The target was the pyrroloquinoline quinone biosynthesis peptide chaperone PqqD from Alphaproteobacteria.

Target sequence: MTAQAPIGSDSKPRLPRGVRLKYDETRGEWLLLAPERVIKLDSIAVEILKRCDGNAGFDAIVDDLVAQFSAERGRVETDVRALLGELAAKRMVDL

Starting nanobody, numbered sequentially along the chain: QVQLVESGGGSVQPGESLRLSCQASGRSFKLIDMAWYRQAPGKQRELVARIDISGNTAYGDSAWGRFTISRDNTRNTVYLQMTSLNVEDTAVYYCNGEESKAFSPGGGGDYWGRGTQVTVSS

Modelled complex:
Amino acid sequence: MTAQAPIGSDSKPRLPRGVRLKYDETRGEWLLLAPERVIKLDSIAVEILKRCDGNAGFDAIVDDLVAQFSAERGRVETDVRALLGELAAKRMVDL
Amino acid sequence: QVQLVESGGGSVQPGESLRLSCQASGRSFKLIDMAWYRQAPGKQRELVARIDISGNTAYGDSAWGRFTISRDNTRNTVYLQMTSLNVEDTAVYYCNGEESKAFSPGGGGDYWGRGTQVTVSS
């Protein structure tokens, strides 16, 4: 496994060129589409990735999710790091 | 834990409408994808409609064009508006919630109500 890039406070996550979110209305599921792979996403992963626009910093993304979902910040931070780290290792998120 | 309680079932004639409600109790409604399923006697349970935490919807083939799912996060309630009911819609309707493992202190969950009977007969 390739080591994950660190996620610092200055990180502004984004989807790389050719990677996008799509809702499949027929199947009722979210997909992360890349040139040579498709990943099914759960609803929370989608909410995280919607905020990965290259402009919002990591802490701002976490703060927004905490506010939106009334969730505990430590848990949100941990889960956001885990998802973004995993996808960055697959080159499906740029940190 | 999350508990789901359905209401609004009953007996109606073909062509009539009925609105089902499902009240969720407990925490984390905002983190729960909601759905309606139904099961007629001798048949497998089937998806009627689902609505995710962002409000995106999908419908089973039998519901398409006639039923509408919606949610109200301030009242912790999901609804199923059923129109143009026919005899084949007779079933027990179940509310379902799938709580994401992410962000959830309890590690997520899959929750079912006890069901509400809908009977369509002339």
């Amino acid at each position: 496994m390739t080591a994950q890039a660190p996620i610092g406070s200055d990180s502004k996550p984004r989807l790389p060129r050719g990677v996008r979110l799509k809702y499949d209305e027929t199947r009722g599921e979210w997909l992360l589409l890349a040139p040579e792979r498709v990943i099914k996403l759960d609803s929370i992963a989608v909410e995280i990735l919607k905020r990965c626009d290259g402009n919002a910093g990591f802490d701002a993304i976490v703060d927004d999710l905490v506010a939106q979902f009334s969730a505990e910040r430590g848990r949100v931070e941990t889960d956001v790091r885990a998802l973004l780290g995993e996808l960055a290792a697959k080159r499906m998120v740029d940190l | 834990q999350v508990q789901l309680v359905e209401s609004g079932g009953g007996s109606v004639q073909p062509g009539e409408s009925l609105r089902l409600s499902c009240q969720a109790s407990g925490r984390s409604f905002k983190l729960i994808d909601m759905a309606w399923y139904r099961q007629a006697p001798g048949k497998q349970r089937e998806l009627v409609a689902r609505i995710d935490i962002s409000g995106n919807t999908a419908y089973g083939d039998s519901a398409w064009g006639r039923f509408t799912i919606s949610r109200d996060n301030t009242r912790n309630t999901v609804y199923l508006q059923m129109t143009s009911l026919n005899v084949e819609d007779t079933a027990v309707y179940y509310c379902n919630g799938e709580e994401s493992k992410a962000f959830s202190p309890g590690g997520g969950g899959d929750y079912w109500g006890r069901g509400t009977q809908v009977t369509v007969s002339s």

All structures and outcomes described here were computational predictions, and none was checked by experiment.

## Design 1: L31->F/S54->G

The double replacement L31->F/S54->G scored far below the starting nanobody, which remained the reference. Binder L31 had lain against target I44 and F69, whereas phenylalanine kept only F69. Glycine removed the hydrogen bonds from binder S54 to target E47 and K50. Either loss could have mattered, and a new contact between binder N56 and target W30 did not compensate.

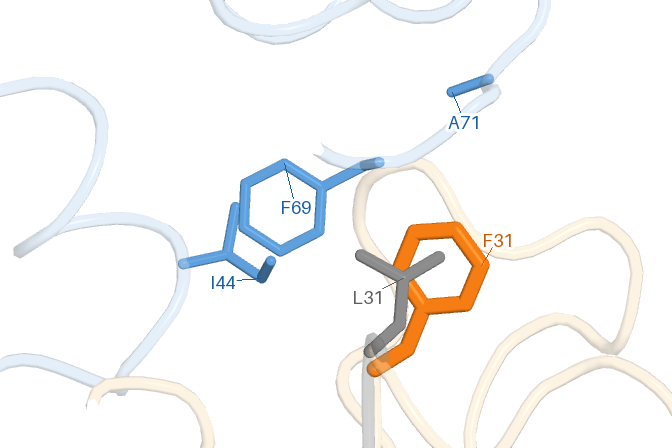
L31->F near target I44, F69 and A71, with the old side chain gray, the new one orange and target residues blue. Throughout, dashed lines are the polar contacts of just the one model drawn; a bond that most other predictions lack is treated as absent in the text.

## Design 2: F103->Y

F103->Y was strongly disfavored by the calculation. In the reference, this CDR3 phenylalanine occupied a largely nonpolar pocket formed by target I44, I48, L65, F69, V76, D79 and V80. The tyrosine variant could not be placed reliably on the target. Its only addition was a hydroxyl, which suggested that the pocket lacked either room or a polar partner for that group.

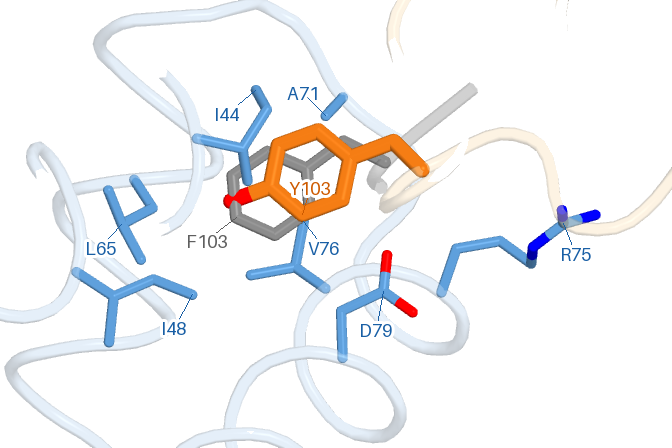
F103->Y among target I44, I48, L65, V76 and D79.

## Design 3: K30->V/L31->F/S54->P

Combining K30->V/L31->F/S54->P gave a design that scored far below the reference. No dependable model of the complex emerged, so the cause was uncertain. Valine could not reproduce a side-chain hydrogen bond from binder K30 to target S70, while proline removed the hydroxyl of binder S54 and may have distorted CDR2.

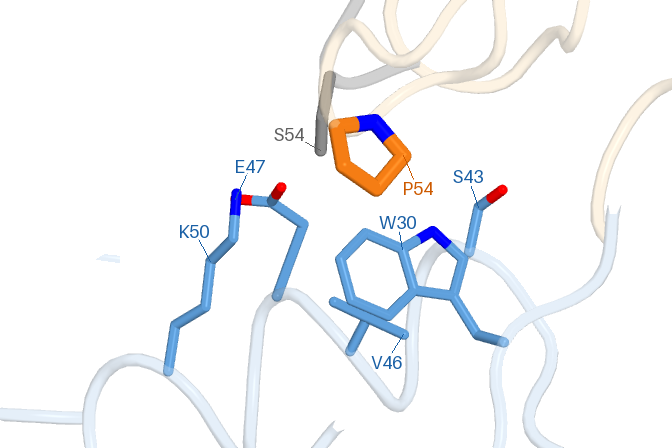
S54->P beside target W30, S43, V46, E47 and K50.

## Design 4: S28->N/D110->N

The pair S28->N/D110->N scored above the reference and took its place. Binder S28, in CDR1, had made no lasting contact, but the longer asparagine formed hydrogen bonds to the backbone of target F69 and S70. Binder position 110 had no steady partner in either form. The new bonds were the likelier explanation, although neither replacement was tested alone.

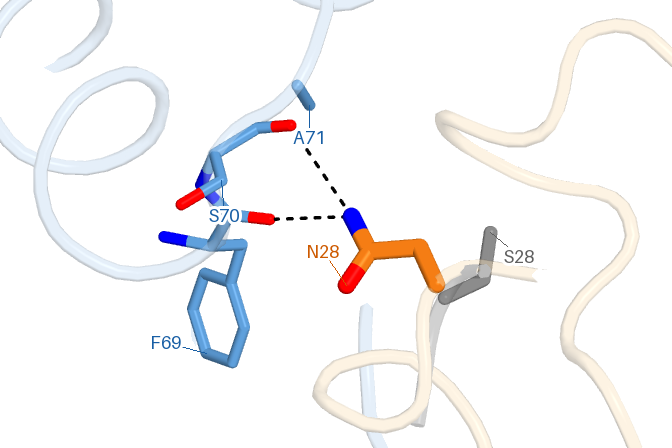
S28->N beside target F69, S70 and A71.

## Design 5: N56->G

N56->G scored about level with the reference and was not retained. Binder N56, in CDR2, had rested against target Y23 and W30, which glycine only grazed. Other contacts shifted in both directions: binder S54 now met target W30, for example, while binder N28 lost its bond to target S70. The asparagine side chain at position 56 appeared dispensable in this setting.

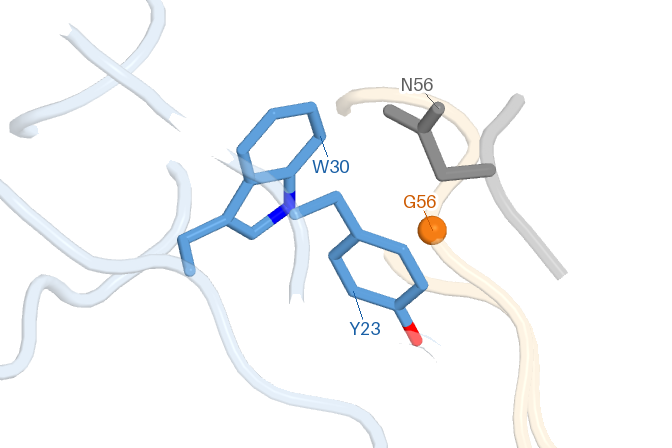
N56->G next to target Y23 and W30.

## Design 6: D33->R/F103->L/S104->T

With D33->R/F103->L/S104->T, the nanobody scored far below the reference. Arginine lost the hydrogen bond from binder D33 to target S43. Leucine still touched target I44, V76 and D79 but no longer reached I48, L65 or V80, and binder position 104 lost its backbone bond to target R75. An underfilled pocket was a plausible cause, but it could not be separated from the other losses.

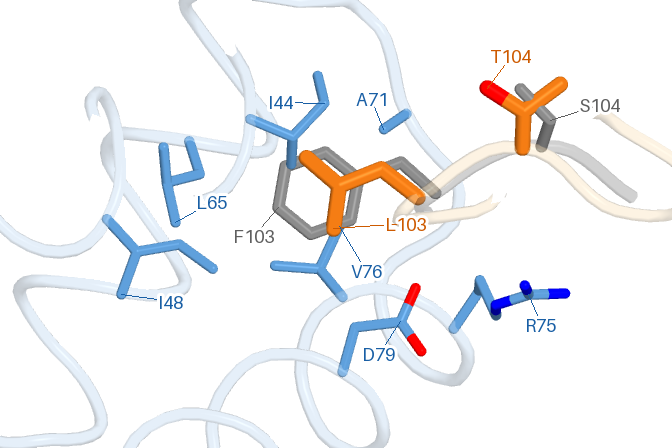
F103->L/S104->T with target I44, I48, L65, R75, V76 and D79.

## Design 7: N28->S/E98->K/N110->D

N28->S/E98->K/N110->D, which reversed design 4 and added a lysine in CDR3, was disfavored by the calculation. Binder position 28 gave up its hydrogen bonds to the backbone of target F69 and S70, while binder positions 98 and 110 had no regular contacts before or after. This agreed with a useful role for N28, though the charge changes may also have contributed.

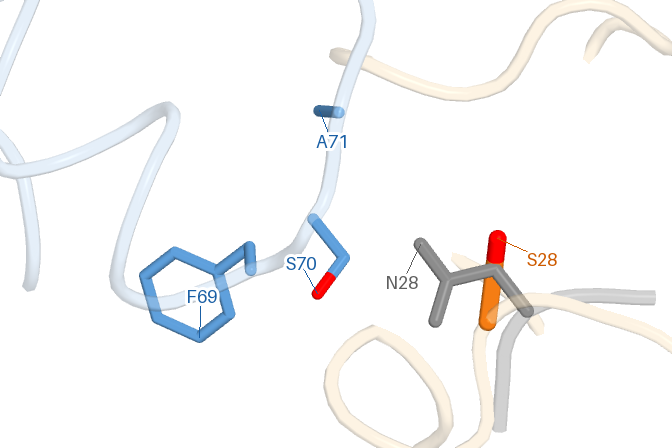
N28->S beside target F69, S70 and A71.

## Design 8: S54->E

The single replacement S54->E scored far below the reference. Binder S54 had formed a hydrogen bond to target E47. Glutamate made a salt bridge with target K50 but also brought its negative charge close to E47, and binder N28 lost its bonds to the target backbone. Repulsion and added bulk probably outweighed the new charge pair.

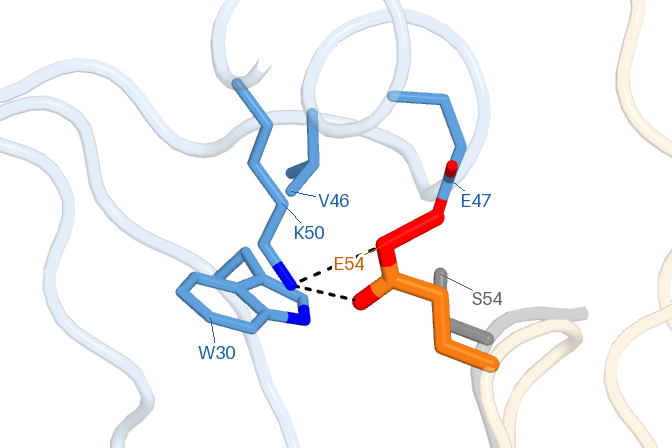
S54->E near target W30, V46, E47 and K50.

## Design 9: S54->T

S54->T, which added just a methyl group, was heavily disfavored. Threonine formed a hydrogen bond to target W30 in place of E47 and pressed against target W30, S43, V46 and E47. Binder N28 also lost its bond to target S70. Since no charge had changed, the result suggested that this site needed both the small size of serine and the placement of its hydroxyl.

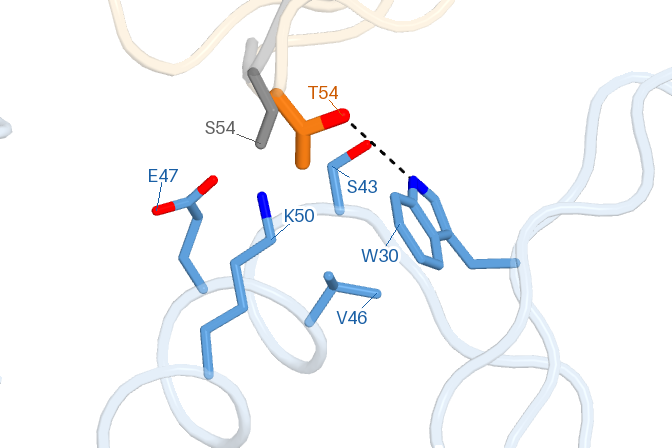
S54->T among target W30, S43, V46, E47 and K50.

## Design 10: D33->Y/S54->H

The design carrying D33->Y/S54->H scored far below the reference. Tyrosine replaced the aspartate's bond to target S43 with one to that residue's backbone. Histidine kept a hydrogen bond to target E47 and also lay against S43, V46 and K50, while binder S100 lost contact with target I44. The larger rings may have crowded the interface, but neither could be blamed individually.

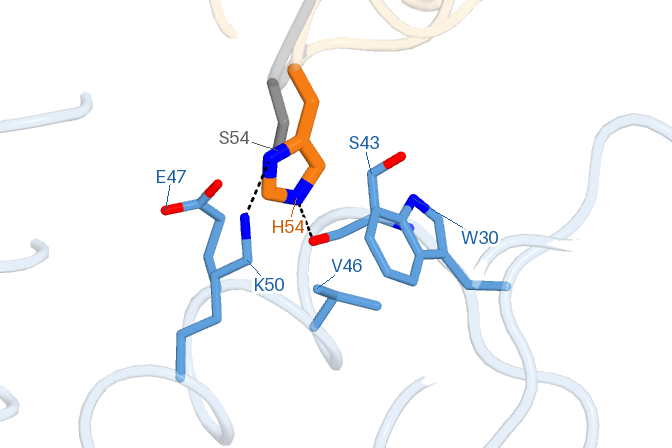
S54->H near target S43, V46, E47 and K50.

## Design 11: A102->L

A102->L was favored by the calculation and became the reference, with N28 and N110 carried along. Alanine at this CDR3 position had touched target I44 and D79, and leucine kept both while extending to A45. Elsewhere, binder S100 gained a hydrogen bond to target D42 and binder L31 settled against target I44. Fuller coverage of this nonpolar patch of helix probably accounted for the gain.

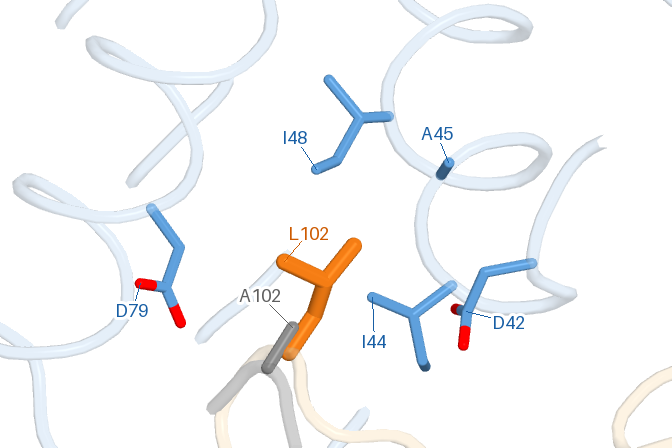
A102->L beside target D42, I44, A45, I48 and D79.

## Design 12: S104->E

S104->E was neither favored nor disfavored, and serine was kept. The backbones of binder S104 and K101 both lost their hydrogen bonds to target R75, which the glutamate scarcely reached. The K101 backbone bonded to target D42 instead, an exchange that may have offset the loss.

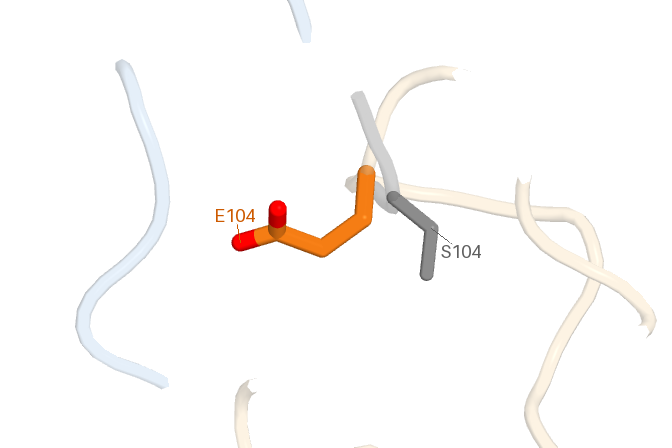
S104->E, with no target residue close enough to be drawn.

## Design 13: F103->V

The F103->V variant scored far below the reference. It yielded no trustworthy bound arrangement, so its contacts could not be compared. A short, branched valine presumably could not span the pocket from target I44 to L65 and V80 as phenylalanine had, which implied that nonpolar character alone was insufficient.

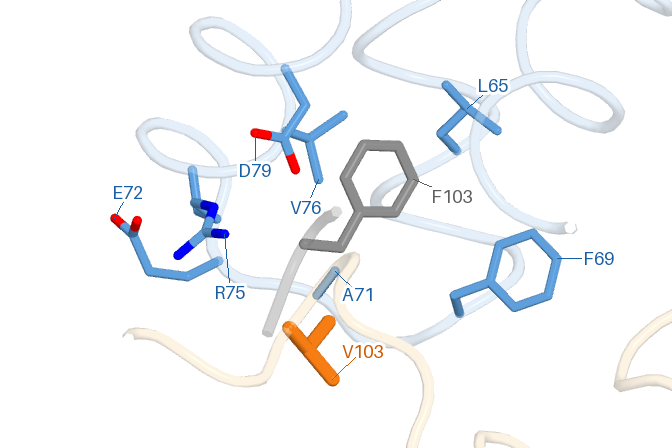
F103->V near target L65, F69, A71, V76 and D79.

## Design 14: L102->K/F103->E

L102->K/F103->E was strongly disfavored, and the position of the nanobody on the target became uncertain. Both original side chains had covered nonpolar surface around target I44. Burying charged groups there would be expected to cost hydration with little in return, although the share of each replacement was unknown.

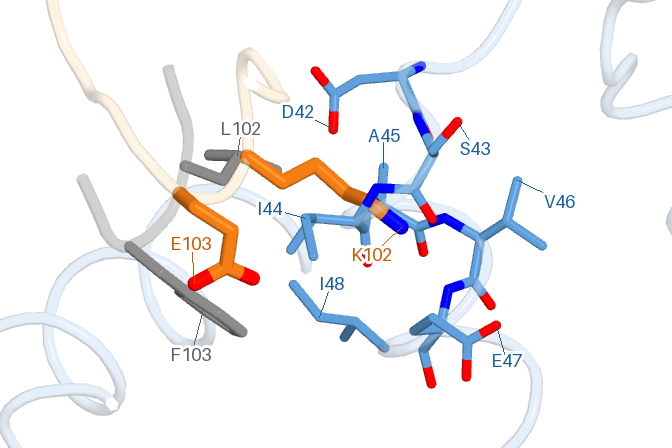
L102->K/F103->E laid onto the earlier design's pose, near target D42, I44, A45 and I48.

## Design 15: I32->F/D52->G/E98->I

The triple replacement I32->F/D52->G/E98->I scored above the reference and was adopted in its place. Glycine removed the hydrogen bond from binder D52 to target W30, while binder N56 regained contact with that tryptophan. Binder positions 32 and 98 made no consistent contact in either form. The contacts did not clearly explain the improvement, and no single replacement could be credited.

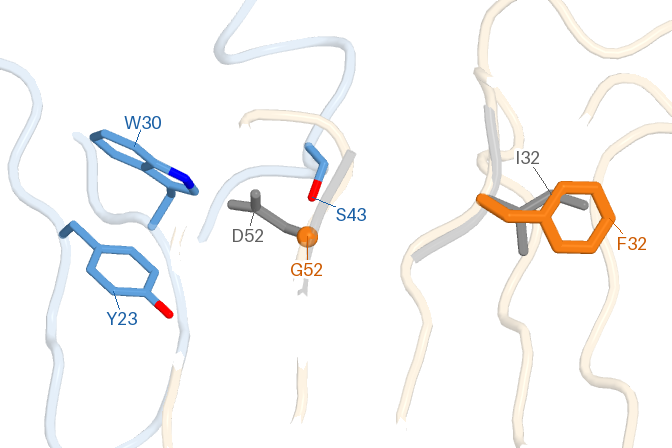
I32->F/D52->G with target Y23, W30 and S43.

## Design 16: I53->L

I53->L scored about the same as the reference, which kept its isoleucine. At this CDR2 position, both side chains lay against target S43, I44 and F69. The two are equal in size and similarly nonpolar, and the surface apparently tolerated their different branching.

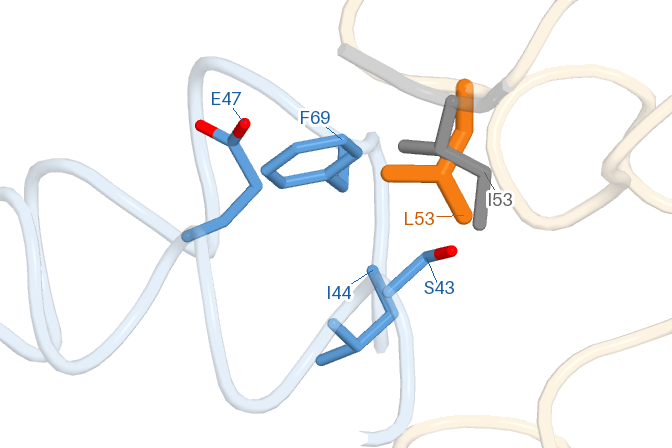
I53->L beside target S43, I44, E47 and F69.

## Design 17: N56->S/S100->G

After N56->S/S100->G, the design scored far below the reference. Serine at binder position 56 kept target Y23 but lost W30. Glycine removed both the hydrogen bond from binder S100 to target D42 and its contact with I44, and binder S54 lost its bond to target E47. Because N56->G had been neutral, S100->G was the likelier cause, though that earlier comparison used a different reference.

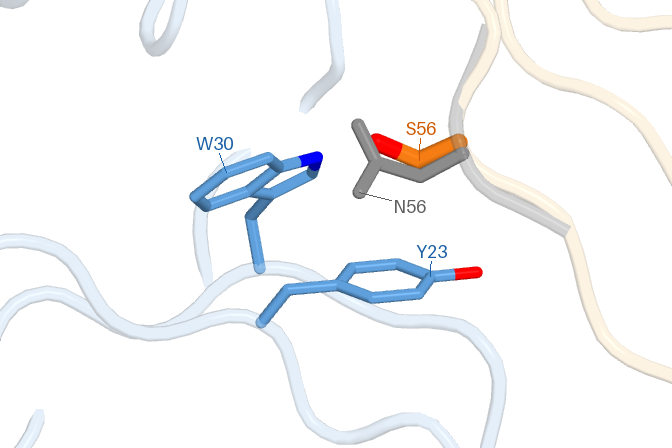
N56->S next to target Y23 and W30.

## What the predictions favored

The best design overall was design 15, which carried S28->N/I32->F/D52->G/E98->I/A102->L/D110->N. It scored far above the starting nanobody, and its interface was predicted with confidence.

Final sequence: QVQLVESGGGSVQPGESLRLSCQASGRNFKLFDMAWYRQAPGKQRELVARIGISGNTAYGDSAWGRFTISRDNTRNTVYLQMTSLNVEDTAVYYCNGIESKLFSPGGGGNYWGRGTQVTVSS

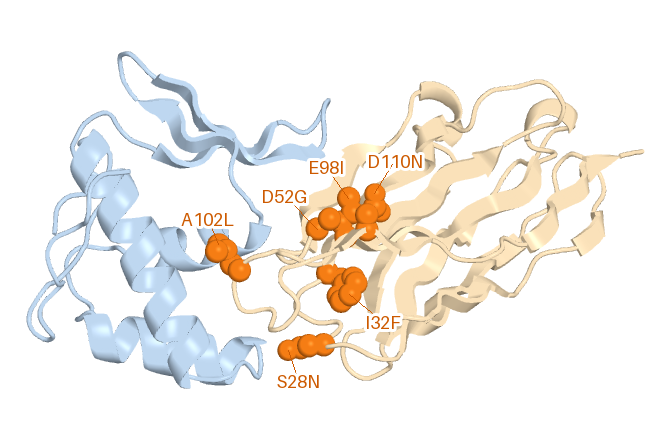
The final complex, with the target pale blue, the binder pale orange and side chains that differ from the start as orange spheres.

The predictions favored a nonpolar center built on CDR3. Binder F103 filled the pocket lined by target I44, I48, L65, F69, V76 and V80, while leucine at binder position 102 covered target I44 and A45. Binder L31 and I53 added contact with target I44 and F69, and leucine served about equally well at position 53.

Around this center, the favored designs used mostly compact polar side chains. Binder N28 bonded to the backbone of target F69 and S70, and binder D33, S54 and S100 bonded to target S43, E47 and D42, respectively. Of these, only S54 was tested by single replacements. Binder positions 56 and 104 each tolerated a change.

The calculations argued against shrinking F103 or making it more polar, and against enlarging S54 or placing a negative charge there beside target E47. Glycine at binder position 54 or 100 also appeared only in strongly disfavored designs, though always alongside another replacement.